Walk-through of antibody mutations against UPF0235 protein EPN93_19390

The target is UPF0235 protein EPN93_19390, from an unclassified member of the Spirochaetota; the sequence shown may be one domain of it. The binder is an antibody Fv, a heavy-chain and a light-chain variable domain. Structures and outcomes alike are computed: they are a structural model's likely predictions, and no experiment has checked them.

Target sequence: MSYGIWMSAGYCMESKQISRIDIRVAPKSSQSKIVIEESARIKVFVNSPPADGKANAECIRLMARALDISKSRIEIEKGASARTKRIAITGLTTDEILKRLTHHVESSR

Starting design: VH: QVQLVQSGAEVKKPGASVKVSCKASGFNITNIVIHWVRQAPGQRLEWMGWINLKEGKIIYDAKFQGRVTITRDTSASTAYMELSSLRSEDTAVYYCARLGNGFVTKHVWGQGTLVTVSS VL: DIVMTQSPDSLAVSLGERATINCKSSQSVLVSDINADALAWYQQKPGQPPKLLIYWASLRASGVPDRFSGSGSGTDFTLTISSLQAEDVAVYYCKQNLNLVTFGGGTKVEIK

Folding the sequences together gives this model.
Amino acid sequence: MSYGIWMSAGYCMESKQISRIDIRVAPKSSQSKIVIEESARIKVFVNSPPADGKANAECIRLMARALDISKSRIEIEKGASARTKRIAITGLTTDEILKRLTHHVESSR
Amino acid sequence: QVQLVQSGAEVKKPGASVKVSCKASGFNITNIVIHWVRQAPGQRLEWMGWINLKEGKIIYDAKFQGRVTITRDTSASTAYMELSSLRSEDTAVYYCARLGNGFVTKHVWGQGTLVTVSS
Amino acid sequence: DIVMTQSPDSLAVSLGERATINCKSSQSVLVSDINADALAWYQQKPGQPPKLLIYWASLRASGVPDRFSGSGSGTDFTLTISSLQAEDVAVYYCKQNLNLVTFGGGTKVEIK
Repeated sequence: MSYGIWMSAGYCMESKQISRIDIRVAPKSSQSKIVIEESARIKVFVNSPPADGKANAECIRLMARALDISKSRIEIEKGASARTKRIAITGLTTDEILKRLTHHVESSR
Repeated sequence: QVQLVQSGAEVKKPGASVKVSCKASGFNITNIVIHWVRQAPGQRLEWMGWINLKEGKIIYDAKFQGRVTITRDTSASTAYMELSSLRSEDTAVYYCARLGNGFVTKHVWGQGTLVTVSS
Repeated sequence: DIVMTQSPDSLAVSLGERATINCKSSQSVLVSDINADALAWYQQKPGQPPKLLIYWASLRASGVPDRFSGSGSGTDFTLTISSLQAEDVAVYYCKQNLNLVTFGGGTKVEIK
């Protein structure tokens, strides 16, 4: 991703790194956690039911905790009503996301 | 952390079989996958297959399908690799390893088991 | 299946100089779910099992010196040793794990 392509005199337009990952959500689970499959797919188990955005809210909360960032930096960009969701993450590079998820999974496994 | 300790070196005749063990020890691992990789003297690393110690799912490389059998003893946290109909070309160091999918940062290799096939 | 091709087969580099090892895959090793390449680099010294250096194409494993770096994406990857040390004499392997597992043929690094 390119930022700073456009700049005006006296201002630098702040551009934010936006990184995207796909996750799979399993609602109505007895567990609330993130699991990484051997295929490198990210599976998020949530207690919440799939309706009323509750599963999505819990998913965002779990991801924010795993990445050690605020919830406001995480958005479900695609698949809000689907099992497979695309998560947009502001302010972290893909490398940073991979490192933080790796640390989280190793700590909670 | 995970440690992988393999059984000792073996000398076999052509046509025989060999079974190499790989004992895993570690903490908080509920879904450990053990890979088998061999290396003939002076040659490249050659992947043979993997097994999930908990679930028992097994994947083989096509090259070894039919001659290799990978098994497990979940209660002993041990994986086994048995190679049958041995030939001199099977002389190699056999490794078990935790190679991971990129989310396992402590990749662990067993110490290797030399299998020598000679008449 | 995915073929991993390394170049060169061997490399002689003076102490303190840069060593560059290339790895090409026959098809993309991108894991689309996480937008990252399933590509690792290993170091193997004589009589020892391989040791992980780099994962996800560019991330250094714990305890690996800063002089080791990985770069590239898609099908073309590079391992760089910025200032070769005597202890870096080894064979280096790339590995993909997008579809099964395949190792490259190895690159032997020697002191010139």

Residues are numbered sequentially along each chain shown. The site combines a helical stretch of the target, from Thr94 to Ser107, with neighboring strands around Arg20 to Asp22 and Ile36 to Ile42. Ile36, Ala40, Leu98 and Leu101 offer a greasy surface. Around it lie acidic residues (Asp22, Glu38, Asp95, Glu106) and basic ones (Arg41, Lys99, Arg109). The heavy-chain mostly faces Glu38, Thr102 and Glu106, and the light-chain faces Asp22, Ala40, Asp95 and Leu98. Each mutant below is compared with the working design, the best one so far.

1. The first mutant carries heavy-chain Asn101Lys/Phe103Glu, both in CDR-H3. In the starting design, Asn101 hydrogen-bonds to the backbone of target Glu37 and rests against Glu38, while Phe103 covers Ile36, Ala40, Leu101 and Thr102. As for this double mutant, the binder is predicted to end up binding far worse, so the working design stays as it is. The model cannot place either new side chain reliably. A likely reason is that Glu103 brings a charge to a greasy patch that an aromatic ring had covered.

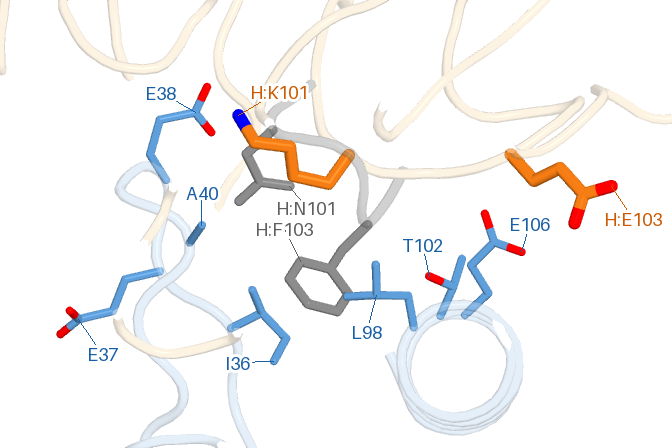
Heavy-chain Asn101Lys/Phe103Glu laid onto the earlier design's pose, with the old side chains in gray, the new ones in orange and target residues, including Ile36, Glu38, Ala40 and Thr102, in blue. In every panel, a dashed line is a polar contact in that particular model; the text counts only contacts that most of the models share.

2. The next mutant has heavy-chain Phe103Gln/Val104Asp. Phe103 has the greasy contacts just described, and its neighbor Val104 only grazes target Glu106 and Arg109. According to the structural model, the pair strongly decreases predicted binding to the target, and the working design is kept. Neither new residue has a trustworthy position. Gln103 is uncharged but polar, so it probably replaces the aromatic ring poorly; the share owed to Asp104 can't be separated.

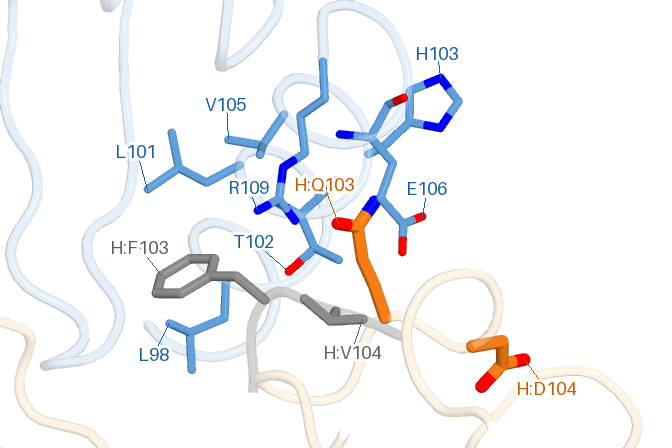
Heavy-chain Phe103Gln/Val104Asp laid onto the earlier design's pose, near target Leu98, Leu101, Thr102, Glu106 and Arg109.

3. This mutant combines heavy-chain Asn28Thr/Ile58Thr/Val104Ile. Asn28, in CDR-H1, lightly touches target Arg109; Ile58, in CDR-H2, has no steady contact; Val104 grazes Glu106 and Arg109. So here's the deal with this variant: it is predicted to bind the target about the same, and the working design does not change. Thr28 and Thr58 make no lasting contact, and Ile104 sits lightly near Thr102 and Glu106. These positions contribute little to the modelled interface, which probably explains the small effect.

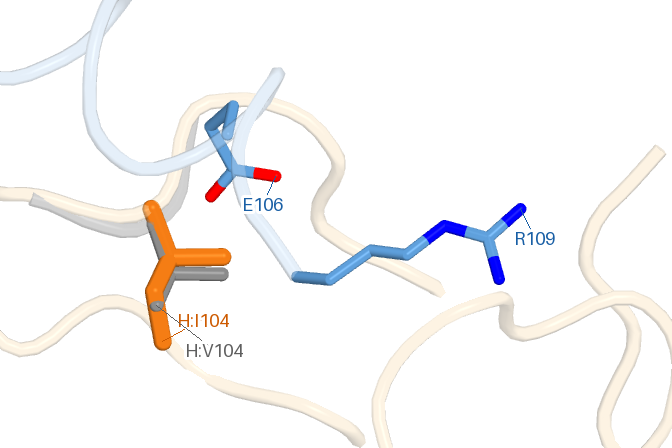
Heavy-chain Val104Ile beside target Glu106 and Arg109.

4. Here heavy-chain Thr105Tyr joins light-chain Ala36Ser/Leu59Glu. Thr105 lies against target Thr102 and Glu106 and hydrogen-bonds to Glu106 through both side chain and backbone. Ala36, in CDR-L1, brushes Leu98, and Leu59, in CDR-L2, covers Asp95, Leu98 and Lys99. Note on this triple mutant: predicted binding goes down a long way, and the working design stands. None of the three new side chains is placed with confidence. Glu59 would swap a greasy contact for a negative charge near Asp95, a plausible problem, but the mutations are not tested apart.

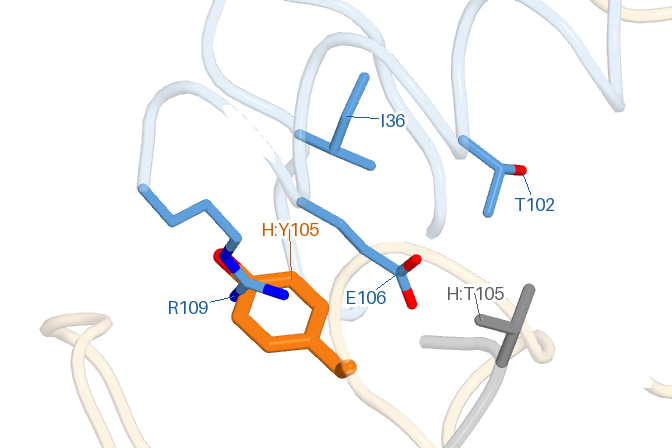
Heavy-chain Thr105Tyr laid onto the earlier design's pose, near target Ile36, Thr102, Glu106 and Arg109.

5. This mutant pairs heavy-chain Ile29Pro with light-chain Val31Ala. Ile29 only skims target Arg109, while Val31, in CDR-L1, nestles against Ala40. With both mutations, the overall complex seems just as tightly bound in the model, and the working design is left alone. Pro29 has no steady contact and Ala31 keeps only a faint one with Ala40. The contacts lost are small and apolar, so their loss may simply cost little.

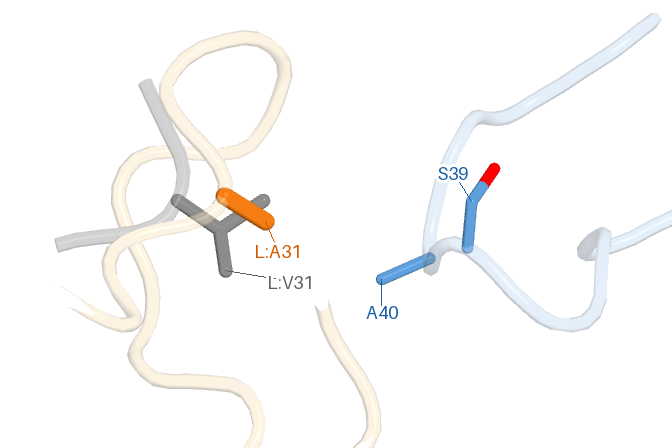
Light-chain Val31Ala beside target Ser39 and Ala40.

6. Now heavy-chain Gly102Ile comes with light-chain Asp33Phe. Gly102 lightly meets target Thr102. Asp33, in CDR-L1, shares a backbone-to-backbone hydrogen bond with Asp22, although their two negative side chains lie close together. As for this pair, the binder is predicted to end up binding worse, and the working design is retained. Neither Ile102 nor Phe33 settles into a dependable position, so the contacts do not show which mutation is responsible.

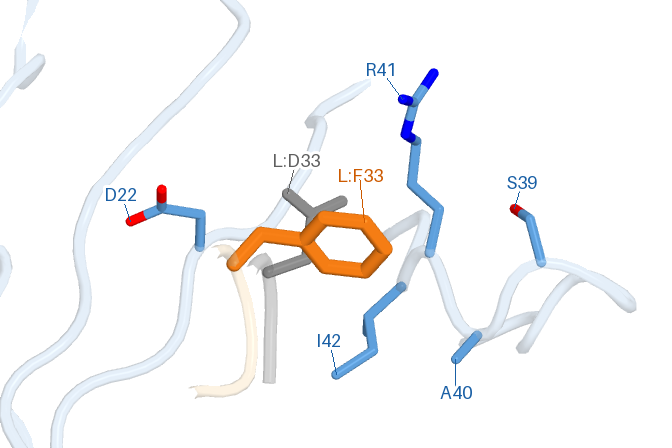
Light-chain Asp33Phe near target Asp22, Ser39, Ala40, Arg41 and Ile42.

7. The next mutant carries heavy-chain Arg98Tyr with light-chain Asp33Asn/Ser58Asn. Arg98 sits near target Arg109, a like-charge pairing; Asp33 is as before; Ser58, in CDR-L2, just reaches Asp95. According to the structural model, these mutations decrease predicted binding to the target, and the working design remains. Tyr98 merely brushes Arg109, Asn33 keeps the backbone bond with Asp22, and Asn58 gains a hydrogen bond to Asp95. Elsewhere, heavy-chain Thr105 loses its packing on Thr102, and light-chain Trp56 loses Ala40. Those losses may outweigh the new bond, but no single mutation can be blamed.

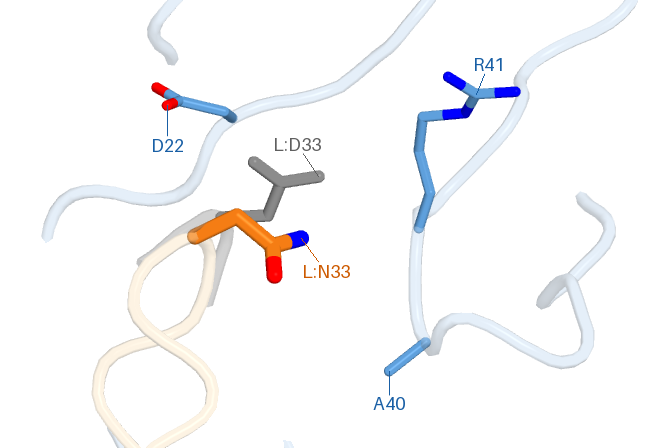
Light-chain Asp33Asn near target Asp22, Ala40 and Arg41.

8. Light-chain Asp33Phe returns, this time with heavy-chain Gly102Asn. The old residues are those of the working design: Gly102 near target Thr102, and Asp33 beside Asp22. So here's the deal with this variant: it is predicted to bind the target better, and it becomes the working design. Asn102 packs against Ile36. Phe33 keeps the backbone bond with Asp22 and spreads over Asp22, Ala40 and Arg41, probably helped by the ring's larger surface. The earlier Phe33 mutant differs only at heavy-chain 102, so beside Phe33 the model prefers Asn there to Ile.

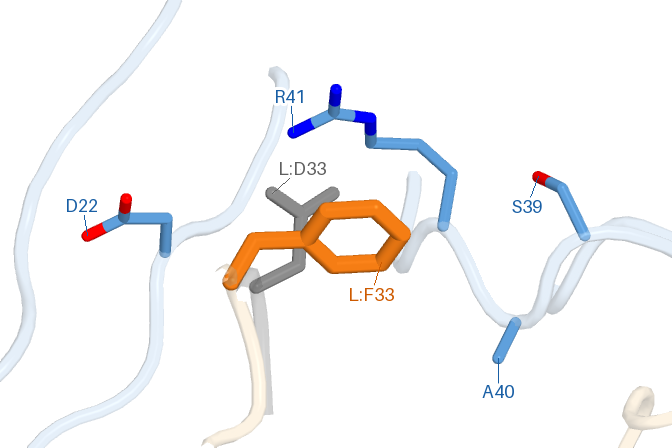
Light-chain Asp33Phe near target Asp22, Ser39, Ala40 and Arg41.

9. On this new base come heavy-chain Phe103Tyr/Lys106Arg and light-chain Ser58Arg. Phe103 now covers target Ile36, Leu98 and Thr102; Lys106 only skims Glu106; Ser58 just reaches Asp95. Note on this triple mutant: predicted binding goes up, and it is carried forward. Arg58 forms a salt bridge with Asp95, an opposite-charge match that plausibly helps. Tyr103 keeps only a light touch on Thr102, and Arg106 has no steady contact. Elsewhere, heavy-chain Arg98 gains a salt bridge with Glu38, Asn102 hydrogen-bonds to the backbone of Ile36, and Val104 packs on Glu106.

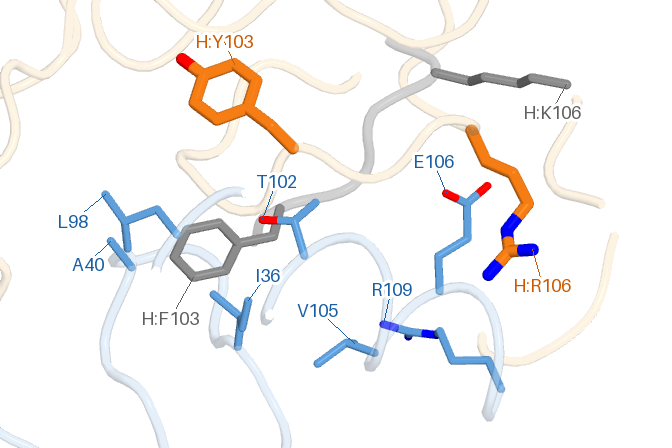
Heavy-chain Phe103Tyr/Lys106Arg near target Ile36, Leu98, Thr102, Glu106 and Arg109.

10. This mutant has heavy-chain Arg98Ala and light-chain Arg58Tyr. In the working design both arginines form salt bridges, Arg98 with target Glu38 and Arg58 with Asp95. With these mutations, the overall complex seems much more loosely bound in the model, and the working design is kept. Neither replacement has a reliable position. Removing two positive charges that face acidic residues is a likely cause, though the two effects are not separated.

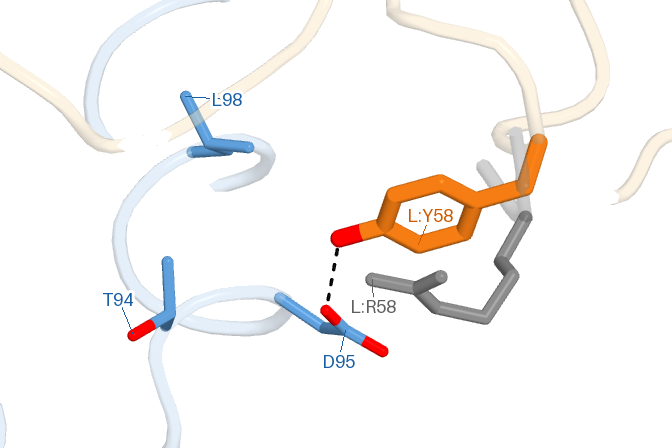
Light-chain Arg58Tyr near target Thr94, Asp95 and Leu98.

11. Next come heavy-chain Gly100Tyr and light-chain Leu59Asp. Gly100 lightly touches target Glu38, and Leu59 packs against Asp95 and Lys99. As for this pair, the binder is predicted to end up binding far worse, so nothing is carried forward. The model gives no firm placement for either side chain. Asp59 is smaller than leucine and puts a negative charge near Asp95, which may hurt; Tyr100 could also contribute.

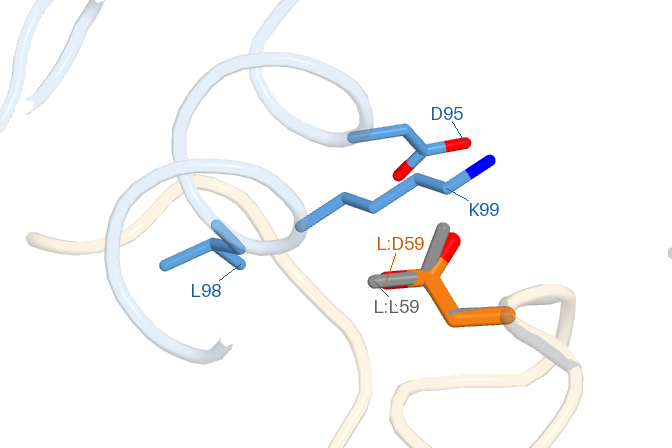
Light-chain Leu59Asp laid onto the earlier design's pose, near target Asp95, Leu98 and Lys99.

12. Two CDR-L1 mutations follow, light-chain Val31Asn/Asn35Tyr. Val31 has no steady contact in the working design, and Asn35 only grazes target Arg20 and Thr94. According to the structural model, the pair decreases predicted binding to the target, and the working design stays. Yet new contacts appear: Asn31 hydrogen-bonds to the backbone of Ser39, and Tyr35 packs on Arg20, Ile21 and Asp22 and hydrogen-bonds to Asp22 and Arg86. Against this, heavy-chain Arg98 loses its salt bridge with Glu38 and Phe33 its packing on Asp22, which may offset the gains.

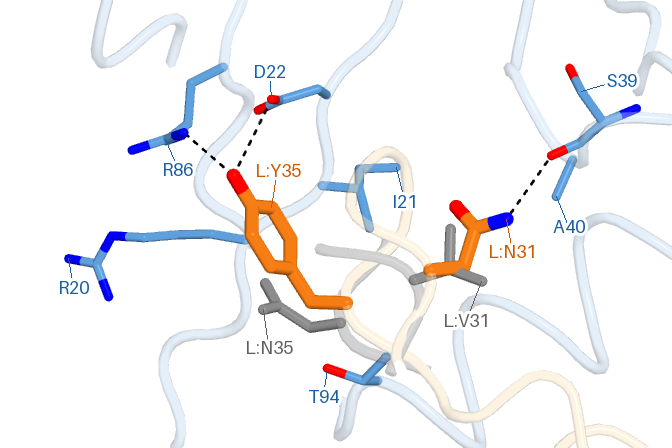
Light-chain Val31Asn/Asn35Tyr near target Arg20, Ile21, Asp22, Ser39 and Arg86.

13. Light-chain Asn35Tyr is tried again, now with heavy-chain Val104Ile. Asn35 still grazes target Arg20 and Thr94, and Val104 packs on Glu106. So here's the deal with this variant: it is predicted to bind the target about the same, and the working design is unchanged. Tyr35 again reaches Arg20, Ile21 and Arg86, and Ile104 has a backbone hydrogen bond to Glu106. The Arg98 salt bridge with Glu38 is lost here too, while Arg106 gains contacts with Glu106, so gains and losses may roughly cancel.

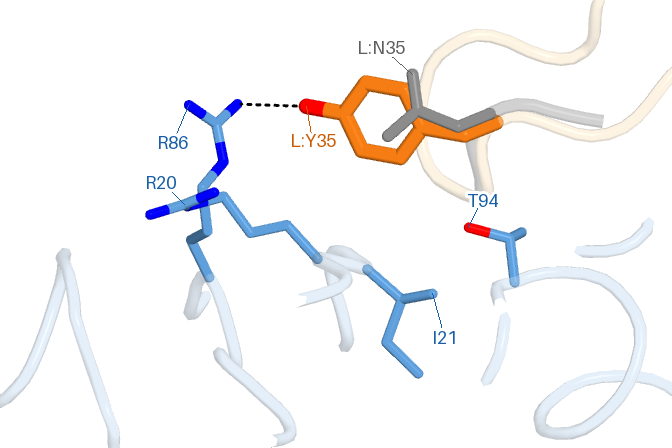
Light-chain Asn35Tyr near target Arg20, Ile21, Arg86 and Thr94.

14. This mutant carries light-chain Ala36Glu/Arg58Lys. Ala36 lightly touches target Leu98, and Arg58 holds its salt bridge with Asp95. Note on this pair: predicted binding goes down sharply, and the working design stands. Neither new side chain is confidently placed. Lys58 keeps the positive charge, so the charge placed near greasy Leu98 by Glu36 is one plausible culprit, but the pair leaves this open.

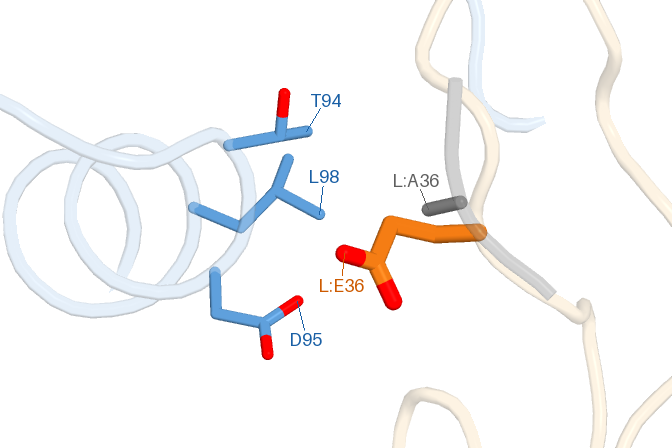
Light-chain Ala36Glu near target Thr94, Asp95 and Leu98.

15. Two CDR-L2 residues change together, light-chain Trp56Leu/Leu59Ile. Trp56 covers target Ala40 and Leu98, and Leu59 packs on Asp95 and Lys99. With these mutations, the overall complex seems far more loosely bound in the model, and the working design is retained. Leu56 keeps Leu98 but loses Ala40, as expected of a smaller side chain, while Ile59 keeps both of its contacts. Heavy-chain Asn102 also loses its packing on Ile36, and Val104 its packing on Glu106.

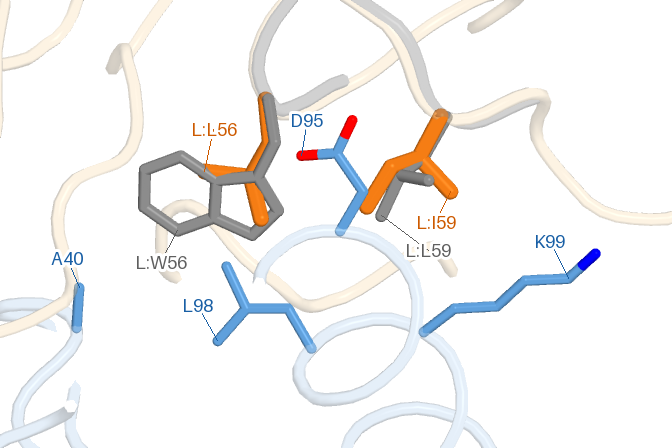
Light-chain Trp56Leu/Leu59Ile near target Ala40, Asp95, Leu98 and Lys99.

16. The last mutant joins heavy-chain Thr105Arg to light-chain Phe33Asn. In the working design Thr105 has no steady contact, while Phe33 packs on target Asp22, Ala40 and Arg41. As for this pair, the binder is predicted to end up binding better, and it becomes the working design. The pose shifts. Arg105 packs on His103 and Glu106 and hydrogen-bonds to Ser107, and Asn33 hydrogen-bonds to the backbone of Arg20 and Asp22. Arg105's positive charge probably suits Glu106. Heavy-chain His35 and Asn102 also gain hydrogen bonds to Glu38, though Arg98 loses its salt bridge there.

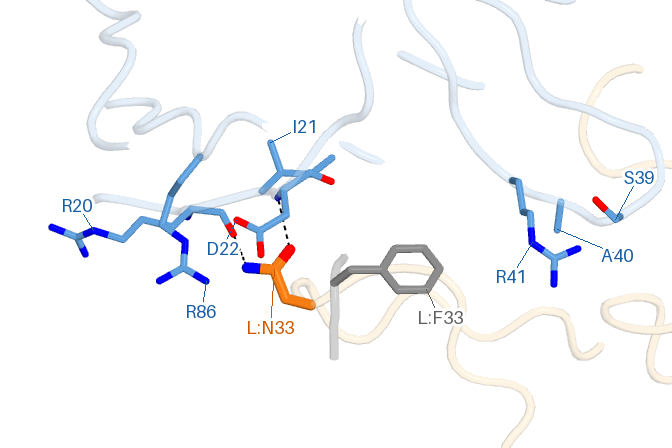
Light-chain Phe33Asn near target Arg20, Ile21, Asp22, Ala40 and Arg41.

This last mutant is the overall best, predicted to bind far better than the starting design. It carries heavy-chain Gly102Asn/Phe103Tyr/Thr105Arg/Lys106Arg and light-chain Asp33Asn/Ser58Arg.

Final design: VH: QVQLVQSGAEVKKPGASVKVSCKASGFNITNIVIHWVRQAPGQRLEWMGWINLKEGKIIYDAKFQGRVTITRDTSASTAYMELSSLRSEDTAVYYCARLGNNYVRRHVWGQGTLVTVSS VL: DIVMTQSPDSLAVSLGERATINCKSSQSVLVSNINADALAWYQQKPGQPPKLLIYWARLRASGVPDRFSGSGSGTDFTLTISSLQAEDVAVYYCKQNLNLVTFGGGTKVEIK

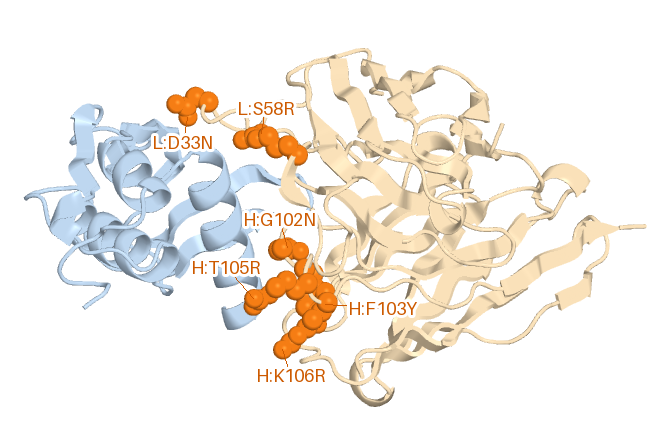
The whole final complex, with the target in pale blue, the binder in pale orange and the side chains that differ from the start as orange spheres.

What does this target want from a binder? On the light-chain, the predictions favor a greasy core: Trp56 over Ile36, Ala40 and Leu98, with Leu59 beside it. Every mutant that changes Leu59 is predicted to do far worse, even with isoleucine, though always in company. Small, apolar Ala36 is also best left alone on present evidence. At 58, arginine facing Asp95 is favored; asparagine, tyrosine and lysine all appear in losing combinations. At 33, phenylalanine and asparagine each appear in both better and worse mutants, so the partners matter.

On the heavy-chain, the predictions favor asparagine at 102, near Ile36 and Glu38, and an aromatic residue at 103 rather than glutamate or glutamine. Arginine at 105 suits the acidic patch at Glu106, while Arg98 is safer kept, since both mutants that replace it lose ground. Position 104 accepts valine or isoleucine with little change. The main things to avoid are negative charge near Asp95 or on the greasy surface, and shrinking Trp56. Most of these mutations were tested together, so single-residue lessons remain tentative.